Computed effects of mutations in a two-helix minibinder against a type III secretion protein from Vibrio cholerae

The target was a type III secretion protein from Vibrio cholerae, and its sequence, which may be one domain of the protein, was: MKFILNFFLCLLITACANEKTTVIGEFDSRDIANKVLVLLSNYDIEAALTRQKDSYIVSVNEANELNARIILTKYNFYFVDDSLNELLESKFSSLSKLETVKSNLLLSKDIHNKLSALPNVMKVSVIVNGEKNKRVAVMVMSIDELSIENKKNINDFLIGIMSETDTVTVKYFVHRGVNDLLAEKVPFSTP
The binder was a 65-residue minibinder, and its starting sequence was: SDKEEIEELIEHLEKLQSRYRRELKEANDDDDDDDDDDFADFLEEAIDIIDEQIDNLEDILDDVS

Here is the predicted structure of the unmutated complex.
């Protein structure tokens, strides 16, 4: 009788243990951080959002850390980390070519963050190169087809921030879930 | 220093490019259908542009070394 009671008590203690959390991301935008929470929730990963001054910290249970980081990497949420951001915002370079490269990376970061905050956008890739005649390549991947109006609004935004001598190419893709579903099977993909 | 900054930028771009190469391999290996061809074409272009960025930084690195 005492062994059976002790066994049940051990099971209850295990179930009541505090769960340790770990930080998986720090974001400048609440909209991006909320999108991360929603994305992780779709994979049955609970995450917590904490505000610290100018940043939004996302954390998960340690048991979910690896899977959460894999998901965020696949959806390009780790495009600009803290160490790169510090480097790009350091302005003590005597080389104008280096400053051009840093400026292009800052521009790609800014475009990436603004587009990633849009509803229904799941993944964004932005590459910027050039000096006076910049080339900008943008990929926008959404779960559902973006409306013609939404595509036009994105195109107009990108054209509006570029110079007349710059070239912008934007490609739109629908994420229909071959390998992009993180090997999770979706038994019925139509809601 | 400028040298350290250039090396960190190259390291970042190499990591980004490696991720795109992995995505490109996955896109090419996974499906016989056409849908991944347009995504693969974008990844190939992005990889080429990143190559050009790295080459520019390596040229600058040579100048400061």
């Amino acid at each position: 009788m005492k062994f059976i009671l002790n066994f049940f008590l051990c099971l209850l203690i295990t179930a009541c243990a505090n769960e340790k959390t770990t930080v998986i991301g720090e974001f400048d935008s609440r909209d991006i951080a909320n999108k991360v929470l929603v994305l992780l929730s779709n994979y049955d990963i609970e995450a917590a959002l904490t505000r610290q001054k100018d940043s939004y910290i996302v954390s998960v249970n340690e048991a979910n850390e690896l899977n959460a980081r894999i998901i965020l990497t696949k959806y390009n949420f780790y495009f600009v980390d803290d160490s790169l951001n510090e480097l790009l915002e350091s302005k003590f370079s005597s080389l104008s070519k280096l400053e051009t490269v840093k400026s292009n990376l800052l521009l790609s970061k800014d475009i990436h963050n603004k587009l990633s905050a849009l509803p229904n956008v799941m993944k964004v890739s932005v590459i910027v190169n050039g000096e006076k005649n910049k080339r900008v390549a943008v990929m926008v991947m959404s779960i559902d087809e973006l409306s013609i109006e939404n595509k036009k609004n994105i195109n107009d935004f990108l054209i509006g921030i570029m110079s007349e001598t710059d070239t912008v190419t934007v490609k739109y893709f629908v994420h229909r879930g071959v390998n992009d579903l993180l090997a999770e099977k979706v038994p019925f993909s139509t809601p | 220093s400028d040298k350290e900054e250039i090396e960190e930028l190259i390291e970042h771009l190499e990591k980004l490019q490696s991720r795109y190469r992995r995505e490109l391999k996955e896109a090419n290996d996974d499906d016989d259908d056409d849908d991944d061809d347009d995504f693969a074409d974008f990844l190939e272009e992005a990889i080429d542009i990143i190559d050009e960025q790295i080459d520019n930084l390596e040229d600058i690195l040579d100048d400061v070394s």
All structures and effects described here were computed, the effects from interface scores, and none was measured by experiment.

The K15R, D59E variant was predicted to show essentially unchanged binding, so the starting design was kept. Residue 15 lies in the binder's first helix and residue 59 in its second. Neither the original nor the variant was placed confidently on the target, so no contacts could be compared. Both mutations preserve charge, which may be why little changed.

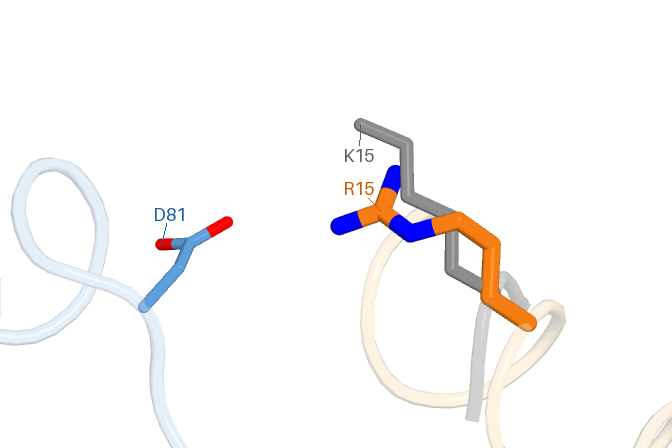
Close-up of K15R with the target's Asp81 drawn; the old side chain is gray, the new one orange and the target's residues blue. These views use one predicted model apiece and draw its polar contacts as dashes; a bond that most other predictions lack is treated as absent in the text.

In the event of E8R, H12Y, Y20H and Q53N, made together, affinity for the target would probably increase, and all four mutations were carried forward. The binder now had a confident modelled position. In helix 1, Arg8 hydrogen-bonded to the target's Ser83, Tyr12 lay against Phe79 and Leu84, and His20 came near Ser125 and Ile127. In helix 2, Asn53 hydrogen-bonded to the backbone of Val128. The gain may reflect this mix of polar and aromatic contacts, but the four contributions were not separated.

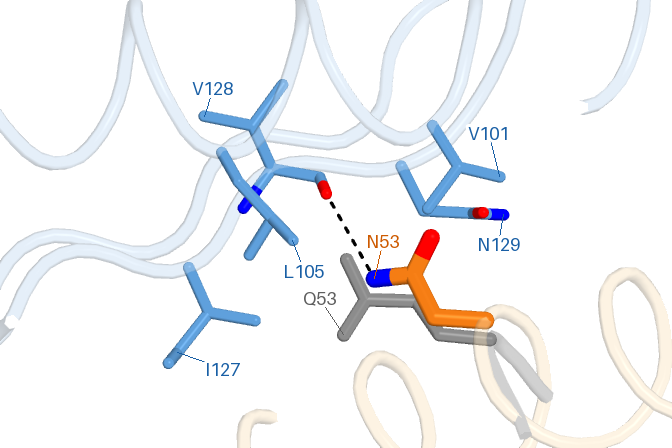
Close-up of Q53N with the target's Val101, Leu105, Ile127, Val128 and Asn129 drawn.

D2T, E5L and F42S, introduced together, likely disfavored complex formation, and the best design so far was retained. Before the change, Asp2 touched the target's Leu95, Glu5 paired with Lys102, and Phe42, in helix 2, covered Ser125, Ala137, Val138, Met139 and Lys171. The variant had no reliable placement. Serine is much smaller and more polar than phenylalanine, a plausible contributor to the loss, although the other two mutations may have shared in it.

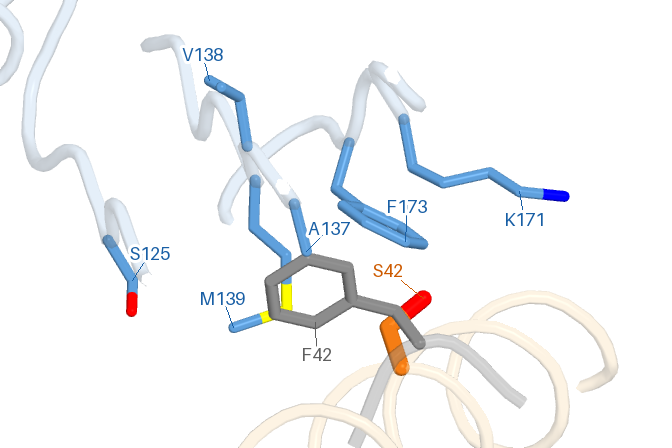
Close-up of F42S with the target's Ser125, Ala137, Val138, Met139, Lys171 and Phe173 drawn.

When E23I and L57P were introduced into the best design so far, predicted binding declined severely, and neither mutation was kept. Glu23, in helix 1, had formed a salt bridge with the target's Lys123, which an uncharged isoleucine cannot do. Leu57, in helix 2, had rested on Val101. The model no longer placed the binder with confidence. Proline commonly disrupts helices, so L57P may have damaged the fold as well as the contact, but the two effects were not isolated.

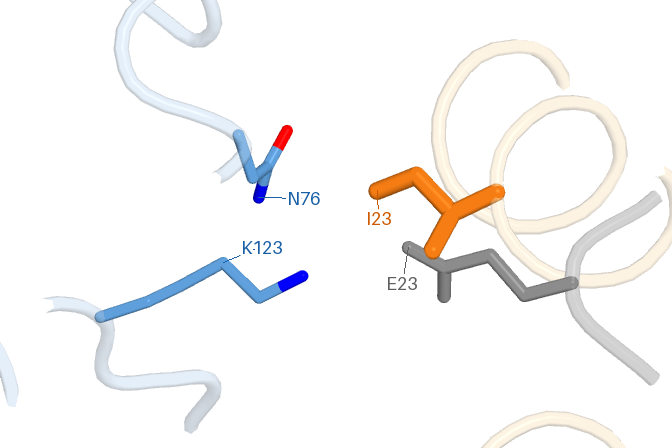
Close-up of E23I with the target's Asn76 and Lys123 drawn.

For the D30H, F39M variant, binding was predicted to improve over the best design so far, and both mutations were carried forward. Residue 30, at the end of helix 1, had no steady contact before or after. Phe39, in helix 2, had touched the target's Met139, Met141 and Phe173, whereas Met39 kept only Phe173. Arg8 gained a contact with Leu87, while Tyr12 lost Phe79. With fewer contacts at the mutated positions, the contacts did not explain the gain.

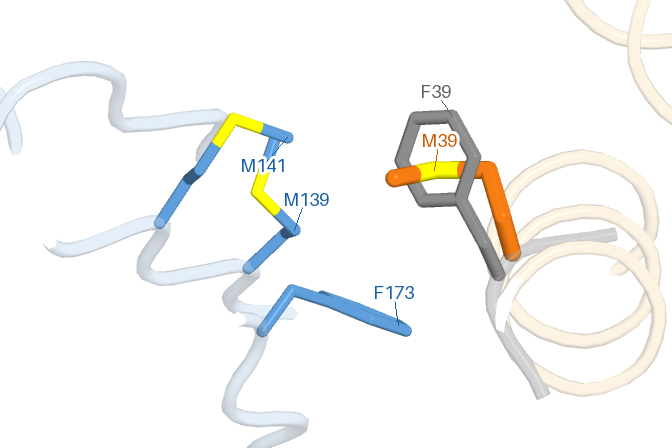
Close-up of F39M with the target's Met139, Met141 and Phe173 drawn.

The D2Q, E5A, R8Y, L9Q variant was predicted to show poorer binding, and the best design so far stood. All four positions are in helix 1. Gln2 moved from the target's Leu95 to Leu98, Ala5 still touched Leu87 but lost the salt bridge to Lys102, and Tyr8 and Gln9 exchanged Leu87 for Ser83 and Leu84. The salt bridge from Glu23 to Lys123 also disappeared. Lost charge pairing may have contributed, but no single mutation could be blamed.

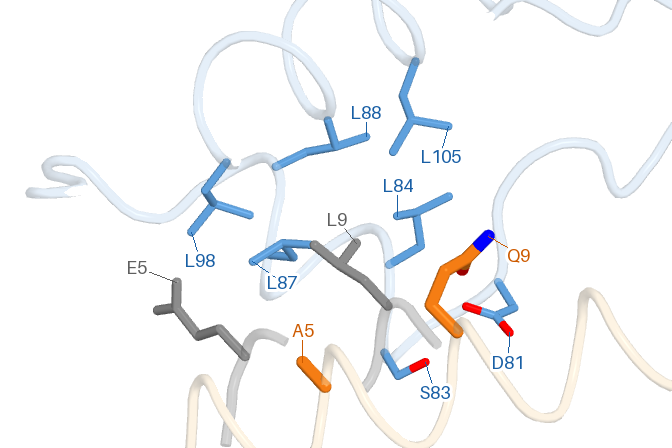
Close-up of L9Q and E5A with the target's Asp81, Ser83, Leu84, Leu87, Leu88, Leu98 and Leu105 drawn.

In the event of E5M, L9Q, D35L and F42Y, affinity for the target would probably decrease greatly, so none was adopted. Glu5 and Leu9 had both touched the target's Leu87, with Glu5 also paired to Lys102. Asp35, at the start of helix 2, had only a marginal contact with Phe173, and Phe42 had its broad contact with the strands. No dependable pose remained. Tyrosine adds a polar hydroxyl to a largely nonpolar site, which may have hurt, but the combination obscured each mutation's share.

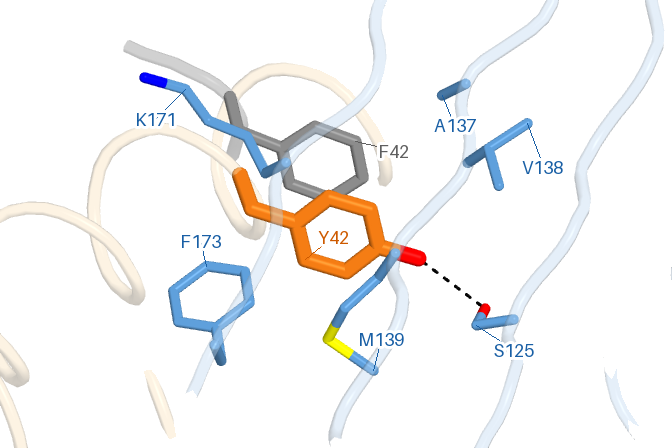
Close-up of F42Y with the target's Ser125, Ala137, Val138, Met139, Lys171 and Phe173 drawn.

D36A and I49L together likely left complex formation unaffected, and the best design so far was unchanged. In helix 2, Ala36 could no longer form the salt bridge that Asp36 had made with the target's Arg176. Leu49 retained Ile127, Asn129 and Arg135 but lost Val128. Asp48 also lost its salt bridge with Arg135, while Met39 gained Met139. Leucine is as nonpolar as isoleucine and similar in size, which may explain why position 49 tolerated it.

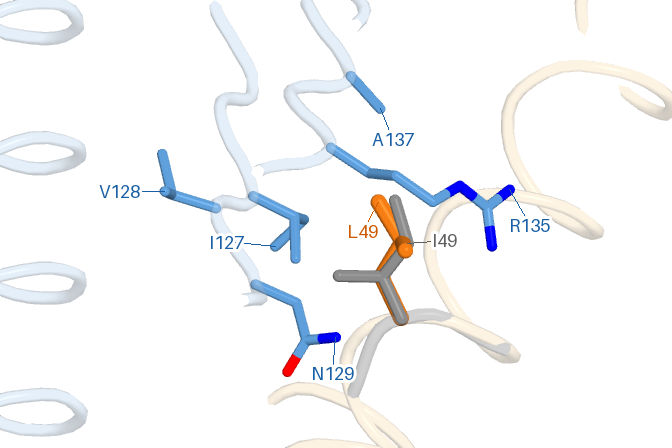
Close-up of I49L with the target's Ile127, Val128, Asn129, Arg135 and Ala137 drawn.

When I49Q was introduced alone into the best design so far, predicted binding declined, and Ile49 was retained. Gln49 kept contact with the target's Ile127 and Asn129 but not with Val128 or Arg135, and the Asp48 salt bridge with Arg135 was again absent. New contacts from Tyr12 to Phe79 and Val80, and from Met39 to Met139, did not compensate. The likely reason is that glutamine's polar side chain suits this partly nonpolar surface less well.

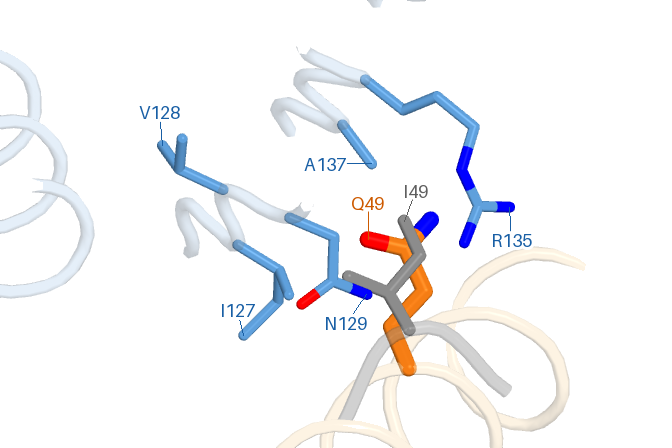
Close-up of I49Q with the target's Ile127, Val128, Asn129, Arg135 and Ala137 drawn.

For F42H, also tested alone, binding was predicted to deteriorate versus the best design so far, which kept Phe42. His42 still touched the target's Ala137, Val138 and Met139, but the contacts with Ser125 and Lys171 were gone. Histidine is aromatic, but smaller and more polar than phenylalanine, so it probably filled this site less favorably.

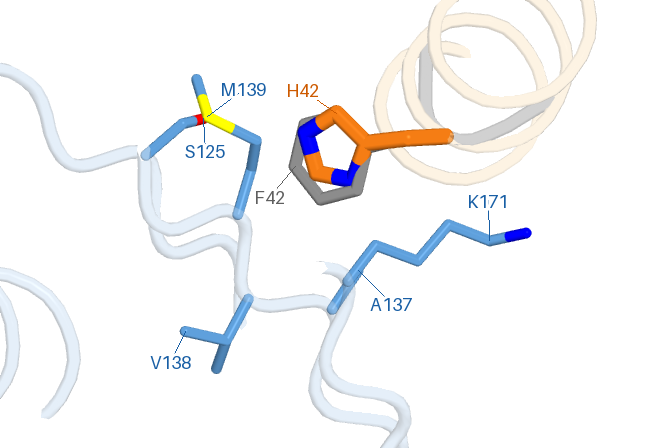
Close-up of F42H with the target's Ser125, Ala137, Val138, Met139 and Lys171 drawn.

The R8K variant was predicted to show essentially unchanged binding, and Arg8 was kept. In helix 1, Lys8 occupied the same place against the target's Leu87 as Arg8 had, and Asp2 gained a contact with Leu98. Both side chains are long and positively charged, which probably accounts for the similar result.

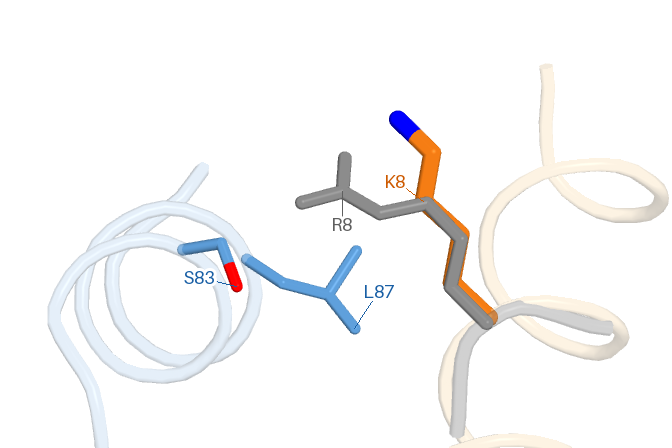
Close-up of R8K with the target's Ser83 and Leu87 drawn.

In the event of D35W, affinity for the target would probably increase greatly, and this single mutation was carried forward. Asp35 had only grazed the target's Phe173. Trp35 lay against Met141, Phe173 and Arg176 and hydrogen-bonded to the backbone of Val174. Elsewhere, Tyr12 regained Phe79, Glu26 formed a salt bridge with Lys74, and His30 hydrogen-bonded to Arg176. The large aromatic side chain probably suited this site far better than a small charged one.

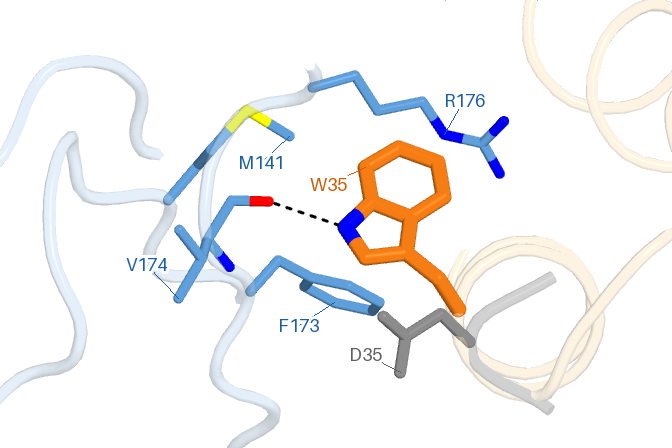
Close-up of D35W with the target's Met141, Phe173, Val174 and Arg176 drawn.

E5W, D38Y and E45Y together likely left complex formation unaffected, so the best design so far, now with Trp35, was kept. Trp5 touched the target's Leu87, Phe92, Leu98, Val101, Lys102 and Leu105, but the Glu5 salt bridge with Lys102 was gone. Tyr38 added Lys171 to the existing contact with Phe173. Tyr45 stayed on Ala137 and Thr169 but lost the salt bridge with Arg135. The added aromatic contact may have been offset by the lost charge pairs.

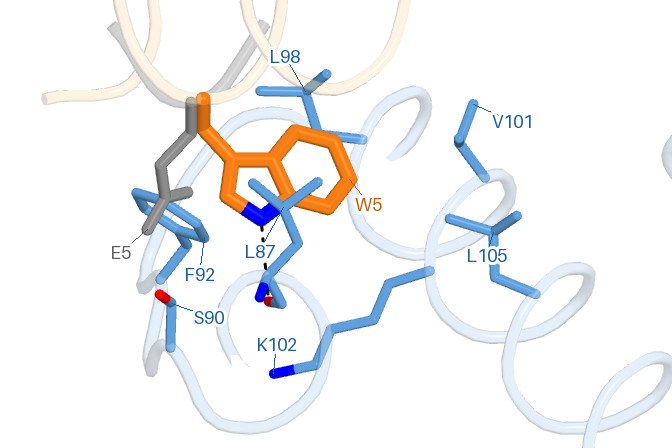
Close-up of E5W with the target's Leu87, Ser90, Phe92, Leu98, Val101, Lys102 and Leu105 drawn.

When R8K, A46N and D48N were introduced together into the best design so far, predicted binding declined severely, and all three were dropped. Lys8 kept its contact with the target's Leu87, and R8K alone had earlier been nearly neutral. In helix 2, Asn46 touched Ile127, where Ala46 had been only marginal, while Asn48 lost the salt bridge that Asp48 had made with Arg135. Contacts from His20 to Ser125, Glu45 to Ala137 and Ile49 to Val128 also went. Removing a negative charge near Arg135 may have contributed, but A46N was not tested separately.

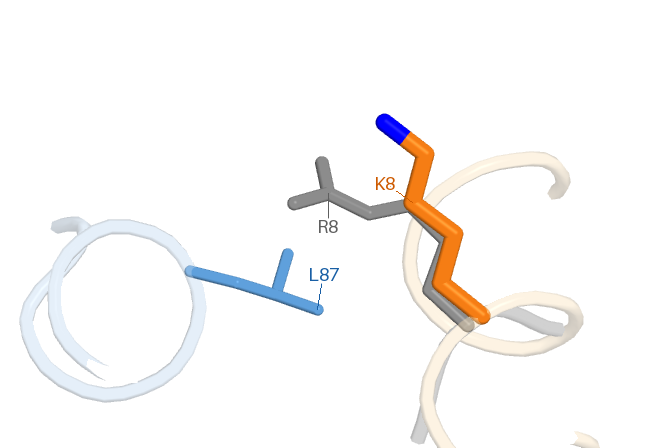
Close-up of R8K, from the variant that also carried A46N and D48N, with the target's Leu87 drawn.

For K15R, tested alone, binding was predicted to hold steady versus the best design so far, which kept Lys15. Neither side chain had a steady contact with the target. The His30 hydrogen bond to Arg176 and the Asp48 salt bridge with Arg135 were lost, yet the prediction barely moved. Because the charge was conserved and no contact was gained, a neutral result is plausible.

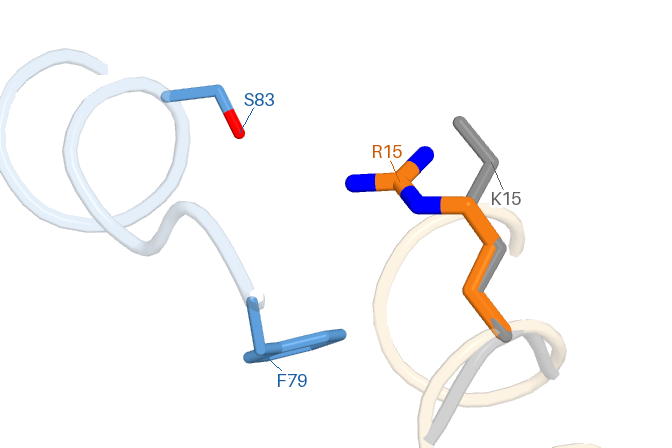
Close-up of K15R with the target's Phe79 and Ser83 drawn.

The L16M, E45G, E52K variant was predicted to show far poorer binding, and none of its mutations was kept. Leu16, in helix 1, had made only slight contact with the target's Ile127, and Met16 made none. In helix 2, Gly45 lost Ala137, Thr169 and the salt bridge with Arg135, and Lys52 lost a second salt bridge with that arginine. Placing a positive lysine near Arg135 would be expected to be unfavorable, though the share of each mutation remained unknown.

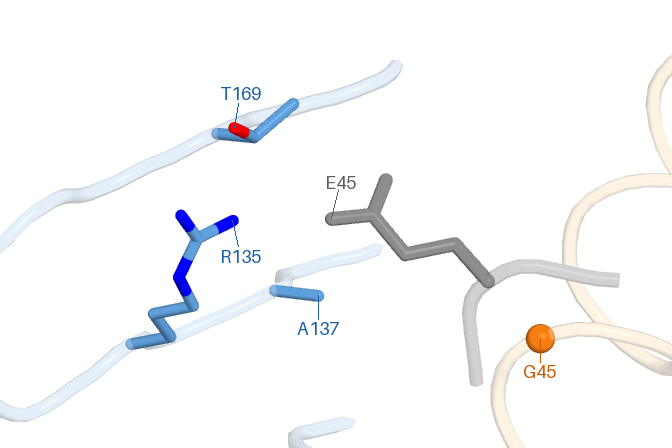
Close-up of E45G with the target's Arg135, Ala137 and Thr169 drawn.

In the event of K15R, D48E and N56D, affinity for the target would probably increase, and all three mutations were carried forward. This time Arg15 formed a salt bridge with the target's Asp81. Glu48 preserved the pairing with Arg135, Asp56 hydrogen-bonded to Asn129, which Asn56 had only brushed, and Glu52 also came against Asn129. The added polar contacts may explain the gain. K15R alone had been neutral, so the benefit probably depended on D48E, N56D or the combination.

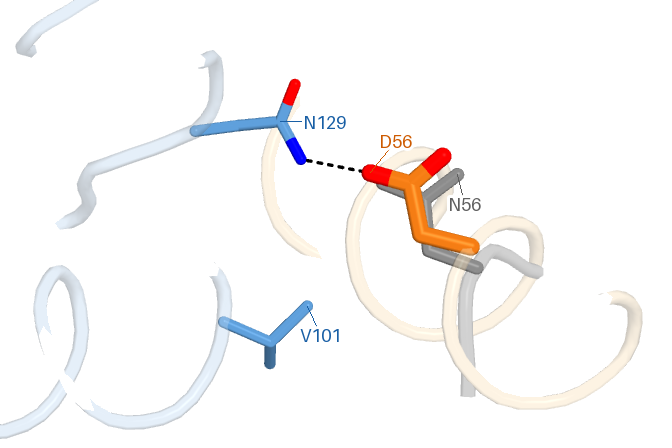
Close-up of N56D with the target's Val101 and Asn129 drawn.

I60A likely left complex formation unaffected, and Ile60 was retained. Ile60, near the end of helix 2, had covered the target's Lys97 and Leu98, whereas Ala60 only skimmed Leu95, Lys97 and Leu98. Leu57 gained Leu98 and Asp59 formed a salt bridge with Lys97, while Arg19 lost its hydrogen bond to Asn76. These new neighboring contacts may have offset the smaller side chain.

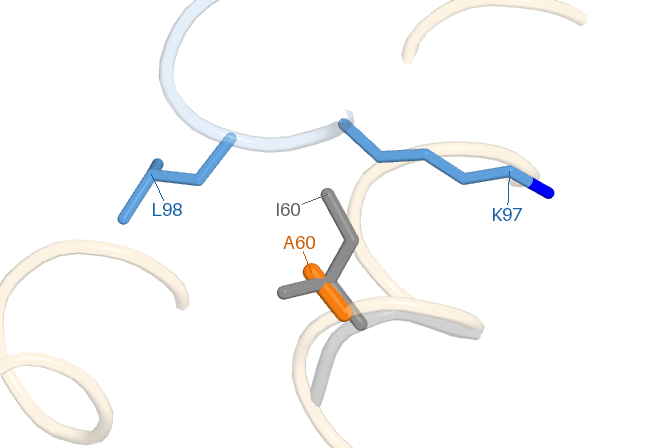
Close-up of I60A, with the old binder laid onto the new pose and the target's Lys97 and Leu98 drawn.

The best design overall therefore carried E8R, H12Y, K15R, Y20H, D30H, D35W, F39M, D48E, Q53N and N56D. It was predicted to bind far better than the starting design, with a confident interface, and its sequence was: SDKEEIERLIEYLERLQSRHRRELKEANDHDDDDWDDDMADFLEEAIEIIDENIDDLEDILDDVS

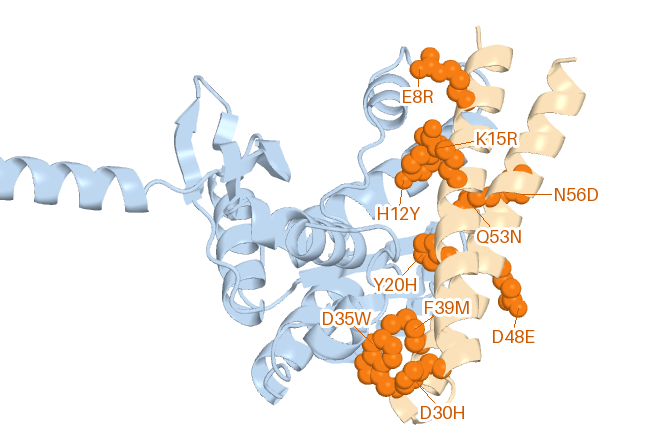
The whole final complex, with the target pale blue, the binder pale orange and the side chains that differ from the start shown as orange spheres.

Taken together, the predictions favored a binder whose second helix places nonpolar side chains on the target's strands and acidic ones around Arg135. The clearest single gain came from tryptophan at position 35, beside Met141, Phe173 and Arg176. Leucine there appeared only in a failed combination, so it was not ruled out by itself. Position 42 favored phenylalanine: histidine alone was worse, and serine and tyrosine both occurred in losing combinations. Position 49 favored a nonpolar aliphatic side chain, since glutamine alone was worse and leucine was tolerated alongside D36A.

Acidic residues at positions 45, 48 and 52 suited Arg135, but the evidence came from combinations. Tyrosine at 45 was tolerated in one of them, and some neutral variants lost the residue 48 salt bridge, so no single pairing appeared indispensable. Asn53 and Asp56 offered polar partners for Asn129. In helix 1, Glu5 and Glu23 matched Lys102 and Lys123, although the value of each charge was never isolated, and Trp5 was tolerated in a neutral combination. Positions 8 and 15 accepted either arginine or lysine, and position 60 accepted alanine.

The predictions advise against polar replacements at positions 42 and 49. They also urge caution with proline within helix 2, glycine at position 45 and positive charge at position 52, each of which appeared in a severely weakened combination.